The target was a MORN repeat variant from Paenibacillus, possibly one domain of the full protein, with the sequence: MEEINILSKEEVLLNGLEFTGDVCFDGDYGDQIFDKSIEDGGNPVTGLVYEKYRNGNLAHYCYYVDGVPDGAYVTYYADGKIEGFKRMRNGAIAGKSISWFKNGEIRSTSVS

The starting binder was a nanobody (VHH) with the sequence: QVQLQESGGGLVQAGGSLRLSCAASGSTEGLFRMGWYRQAPGKEREFVAGIILGGVTKYADSVKGRFTISRDNDTVYLQMNSLKPEDTAVYYCAAGRDPFSLRSGRYDYWGQGTQVTVSS

All structures and binding outcomes were computed, and none was measured experimentally. Residues are numbered sequentially along each chain, not by an antibody convention.

The site spanned strands and adjoining loops of the target. In the starting model, the binder's CDR1 lay against target Y53, A59 and H60 and reached the loop at Y77 and A78. CDR2 met target F19, T20 and E51, while CDR3 touched F25, D31 and a largely hydrophobic patch around Y73. Each design was built on and compared with the best so far, called the reference.

## Design 1: G30N

G30N, applied to the starting nanobody, yielded a looser predicted binder. G30, in CDR1, only grazed target Y53, and asparagine merely brushed Y53 and E83. The amide gained no firm partner, and replacing glycine may have restricted the loop's backbone.

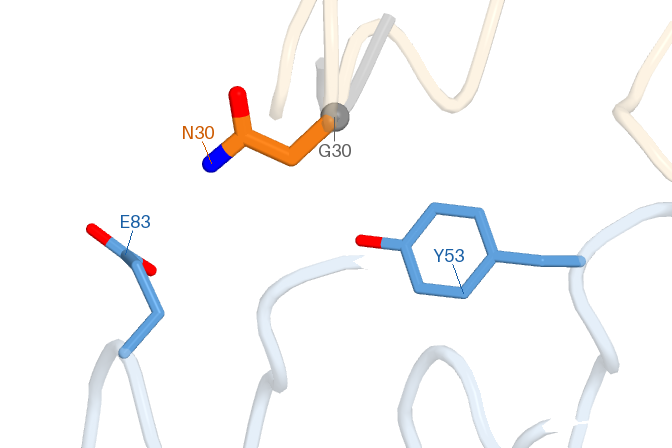
G30N near target Y53 and E83, with the old side chain in gray, the new one in orange and target residues in blue. Here and below, any dashes link polar atoms that lie close in one sampled model; the text follows the consensus of the predictions, so the two can differ.

## Design 2: I52W/L53N

Checked in silico, I52W/L53N looked like a major downgrade. In CDR2, I52 had packed against target F19 and E51, and the backbone of L53 had hydrogen-bonded to E51. Tryptophan lay against F19 and F25 instead, and asparagine made only glancing contact with E51 and K52. The binder shifted, forming some new packing but losing the salt bridge from its E29 to target K102. The bulky indole may have forced the move, although neither mutation was tested alone.

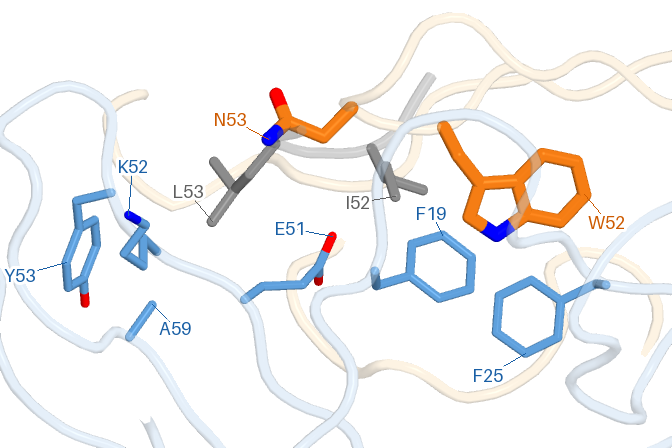
I52W/L53N with target F19, F25, E51 and K52.

## Design 3: E29I/R97L

Under E29I/R97L, predicted affinity fell sharply. In CDR1, E29 had packed against target Y77 and A78, hydrogen-bonded to the A78 backbone and paired with K102. In CDR3, R97 had only skimmed target Y73. The variant could not be placed reliably on the target. Isoleucine cannot reproduce glutamate's polar interactions, which offered one explanation, but R97L may also have contributed.

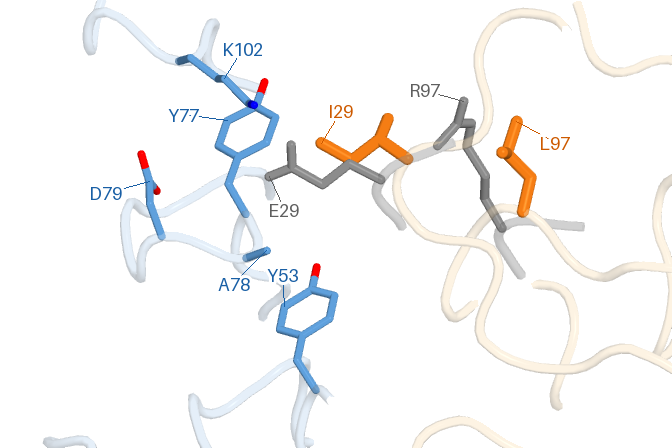
E29I/R97L with target Y77, A78 and K102.

## Design 4: G30Y/L53I

The G30Y/L53I variant was dropped, as it was predicted to bind far worse. Binder G30 had lain at the edge of target Y53, and binder L53 had bonded to target E51 through its backbone. The modelled arrangement was too uncertain to assign new contacts. A large ring in place of glycine, or a β-branched side chain in CDR2, could each have disturbed a loop.

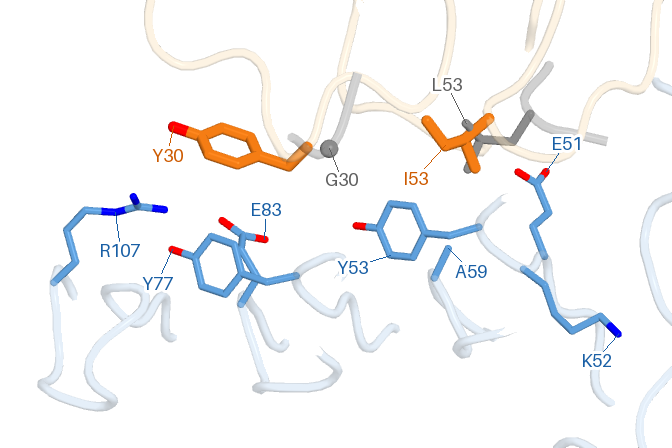
G30Y/L53I with target E51, K52, Y53 and Y77.

## Design 5: L102F

Given L102F, computed binding dropped steeply. L102, in CDR3, had rested on target F25, whereas phenylalanine found no stable contact. Binder E29 and F32 also lost their packing on target A78 and A59, and the backbone of binder G54 switched its hydrogen bond from target T20 to E51. In this sequence context, the larger ring appeared to unsettle the wider interface.

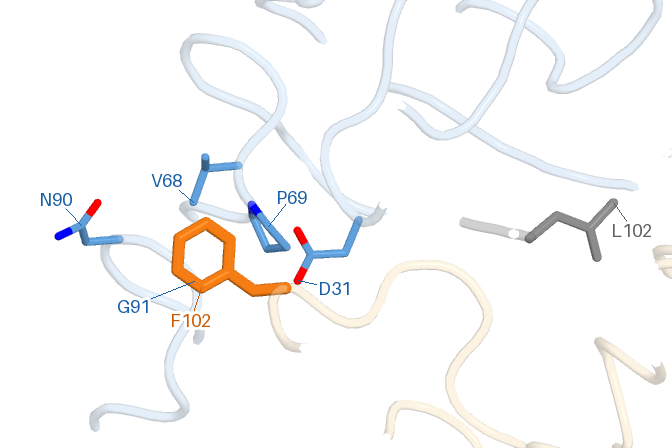
L102F with target D31, V68 and P69, the old binder laid onto the new pose.

## Design 6: L102I

L102I yielded a much looser binder in the model. Isoleucine packed against target F25 as leucine had, and binder L53 gained contact with target Y53. These contacts did not explain the decline.

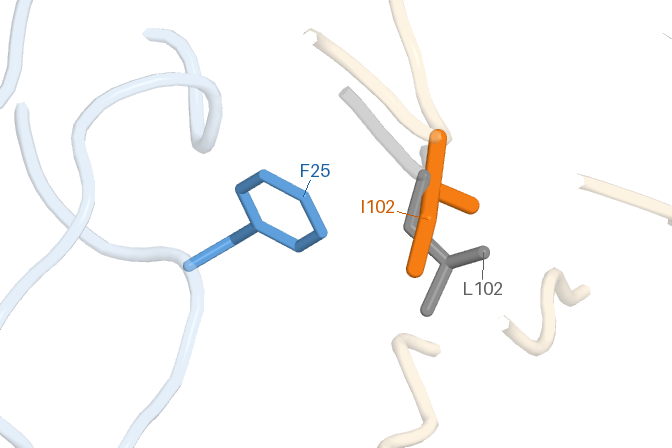
L102I with target F25.

## Design 7: R103F

Evaluated computationally, R103F appeared to be a downgrade. R103, in CDR3, had no persistent target contact, while phenylalanine packed against target D31. An aromatic ring offers a carboxylate no countercharge, so removing a positive residue near this acidic loop may have cost more than the packing returned.

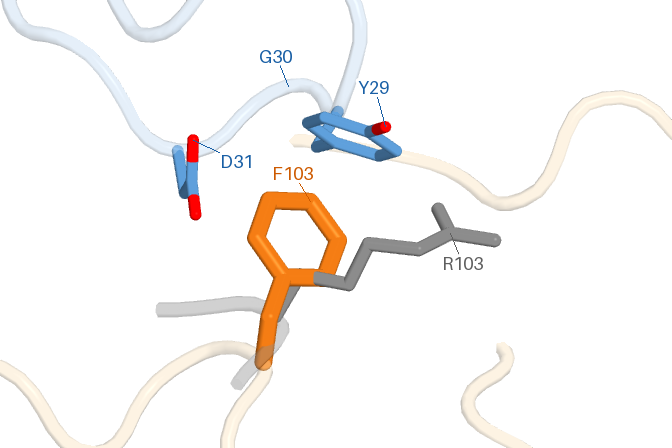
R103F with target Y29, G30 and D31, the old binder laid onto the new pose.

## Design 8: I52S

Under I52S, predicted affinity went up, and this design became the reference. Isoleucine had packed against target F19 and E51; serine kept only the F19 contact, while neighbouring binder L53 packed on E51. A small polar side chain plausibly suited the space beside this carboxylate better than a branched hydrocarbon did.

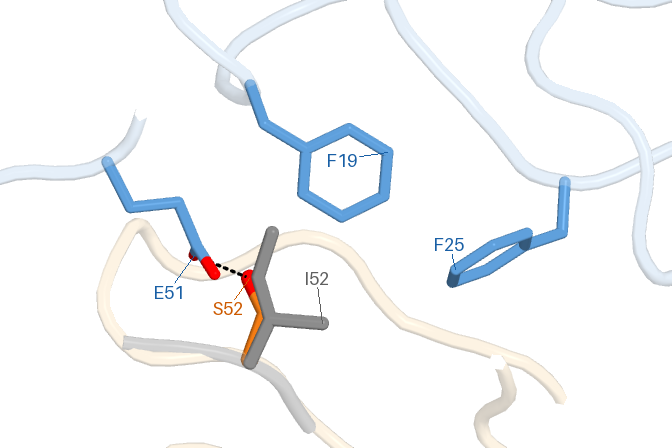
I52S with target F19, F25 and E51.

## Design 9: S52P/L53V

The S52P/L53V variant was discarded, with much weaker predicted binding. Proline retained serine's contact with target F19. Valine packed against target E51 and Y53 but lacked the backbone hydrogen bond that leucine had made to E51. Binder G54 also lost its bond to target T20, V56 left F19, and E29 no longer packed on A78. Both substitutions constrain the backbone, so either may have distorted CDR2.

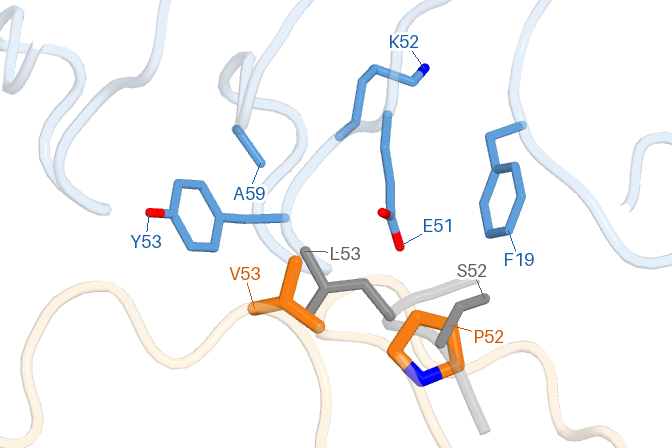
S52P/L53V with target F19, E51, K52 and Y53.

## Design 10: D98S

With D98S, modelled binding fell substantially. Neither aspartate nor serine at this CDR3 position held a steady contact with the target, yet the hydrogen bond from the binder's G54 backbone to target T20 disappeared. D98 may have helped to shape its own loop, but the contacts left the cause unresolved.

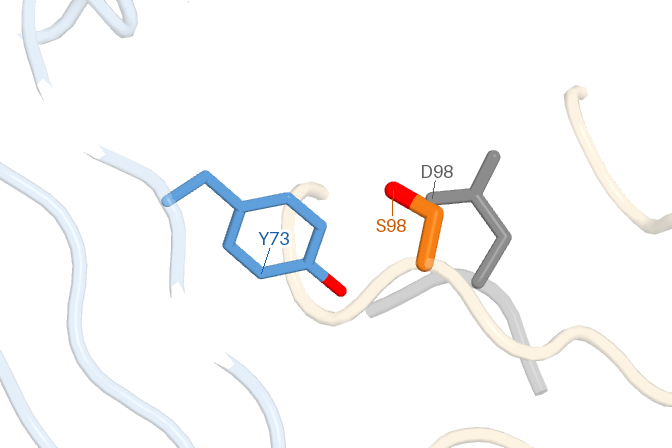
D98S with target Y73.

## Design 11: L102F/Y107F

L102F/Y107F, applied to the I52S reference, yielded a tighter predicted binder and was carried forward as the new reference. F102 packed against target F25, as leucine had, while binder position 107 stayed off the target before and after. Binder R33, in CDR1, added packing on target F19 and F25 to its salt bridge with E51, and binder S101 gained contact with target D31.

L102F had fared very poorly in design 5, where it failed to hold F25. Its aromatic pairing therefore seemed to depend on S52, F107 or both, and the gain could not be assigned to either new mutation alone.

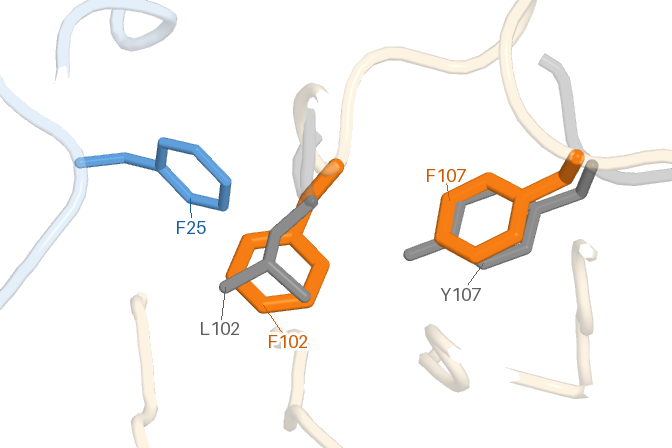
L102F/Y107F with target F25.

## Design 12: G30Y/F100D

Assessed in silico, G30Y/F100D looked like a step down. F100, in CDR3, had nestled among target C62, Y64, P69, Y73 and M88, and aspartate kept none of these contacts. Tyrosine at binder position 30 packed against target Y53, which glycine had only grazed. The binder moved, bringing its V56 and K58 onto target F25 and separating its E29 from A78 and K102. A short, charged side chain was probably a poor match for the hydrophobic patch, though G30Y may have shared responsibility.

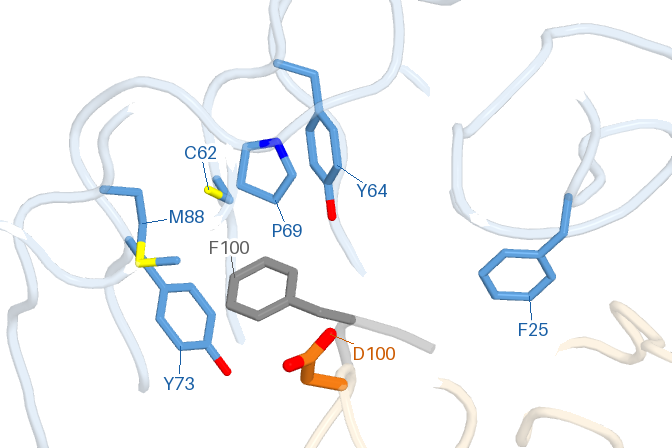
F100D with target C62, Y64, P69, Y73 and M88.

## Design 13: E29W/V56Q

Under E29W/V56Q, expected affinity went down. Tryptophan lay against target Y77 and E83, giving up glutamate's hydrogen bond to A78 and salt bridge with K102. In CDR2, glutamine preserved valine's packing on target F19 and T20 and added hydrogen bonds to the backbone of G21 and V23. Binder R33 lost contact with F19. The losses in CDR1 may have outweighed the new bonds, and the value of V56Q alone remained unknown.

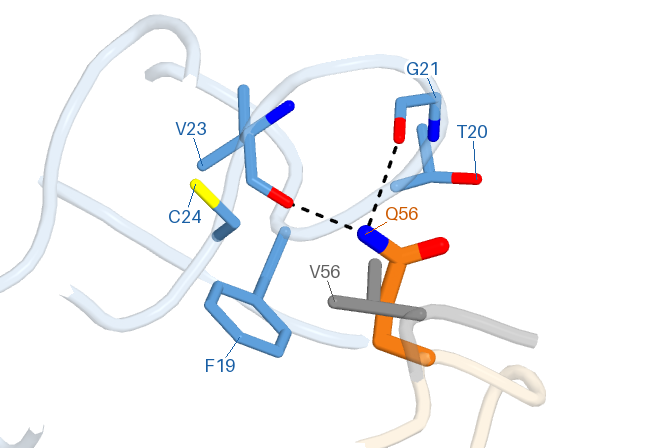
V56Q with target F19, T20, G21 and V23.

## Design 14: E29N/F100V

The E29N/F100V variant was set aside, its predicted binding being far poorer. Asparagine packed against target Y77 but replaced neither of glutamate's polar links to A78 and K102. Valine only brushed target D31, P69 and M88, apparently too short to cover the patch that phenylalanine had occupied. New hydrogen bonds from binder S52 and G54 to target E51 did not compensate.

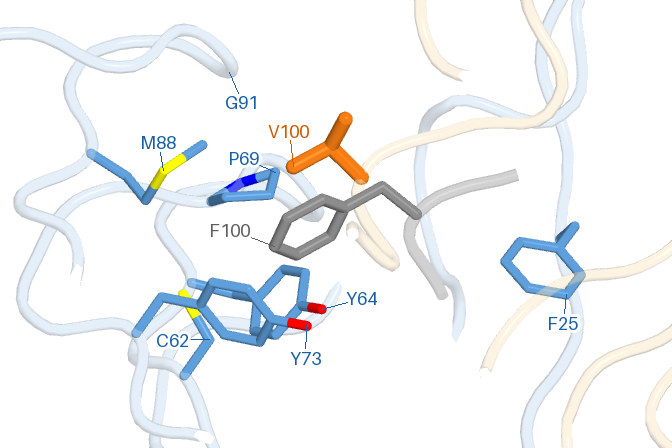
F100V with target C62, Y64, P69, Y73 and M88.

## Design 15: F100Y

Given F100Y, predicted binding dropped markedly. Tyrosine still packed against target Y73 and M88 but lost C62, Y64 and P69, and binder S101 left target D31. Binder S52 and G54 again bonded to target E51. This mutation isolated position 100 and suggested that the patch could not accommodate even an added hydroxyl without displacing the ring.

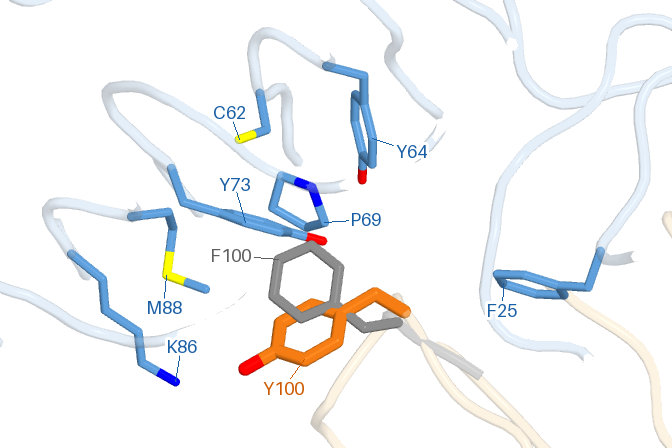
F100Y with target C62, Y64, P69, Y73 and M88.

## Design 16: R33N/R97L

R33N/R97L yielded a far looser computed binder. R33 had lain against target F19 and F25 while pairing with E51; the shorter, neutral asparagine made no lasting contact. Leucine at binder position 97 lost arginine's light touch on target Y73. Binder F100 also lost target C62, and S101 lost D31. Removing R33 was the more evident cost, but R97L had featured in design 3 as well and could not be excluded.

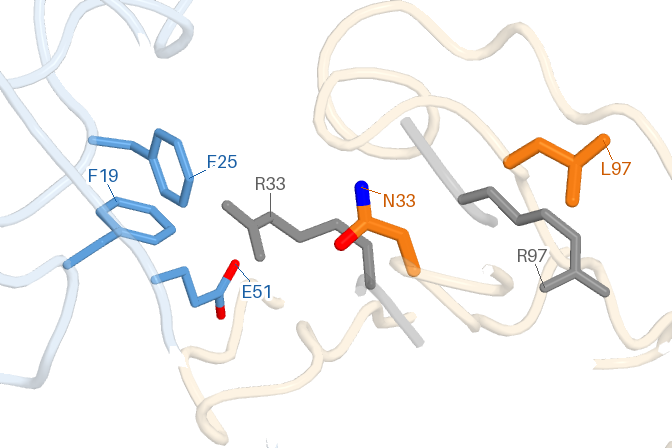
R33N/R97L with target F19, F25 and E51.

## Final design and site preferences

The best design overall was design 11, carrying I52S/L102F/Y107F. It was predicted to bind far better than the starting nanobody, with a confidently modelled interface. Its sequence was: QVQLQESGGGLVQAGGSLRLSCAASGSTEGLFRMGWYRQAPGKEREFVAGISLGGVTKYADSVKGRFTISRDNDTVYLQMNSLKPEDTAVYYCAAGRDPFSFRSGRFDYWGQGTQVTVSS

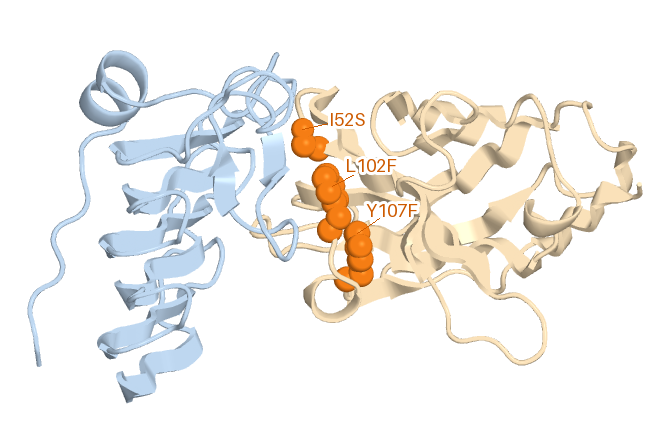
The final complex, with the target in pale blue, the binder in pale orange and the side chains that differ from the start as orange spheres.

The predictions favored a hydrophobic core flanked by complementary charges. Binder position 100 called for phenylalanine on target C62, Y64, P69, Y73 and M88. Around it, binder P99 and F32 packed near target H60, although neither was varied. The best model paired binder E29 with target K102, R33 with E51 and R103 with D31, and every design replacing one of these residues scored lower, though only R103 was changed alone.

At binder position 52, the predictions favored a small polar serine beside target F19 and E51. Phenylalanine at binder position 102 suited target F25 only in the design that also carried S52 and F107.

The predictions argued against polar or smaller side chains at binder position 100, isoleucine at 102, and bulky or backbone-constraining mutation pairs at 52 and 53. They also favored retaining binder G30 and D98, whose replacement weakened modelled binding even though they had little or no contact with the target.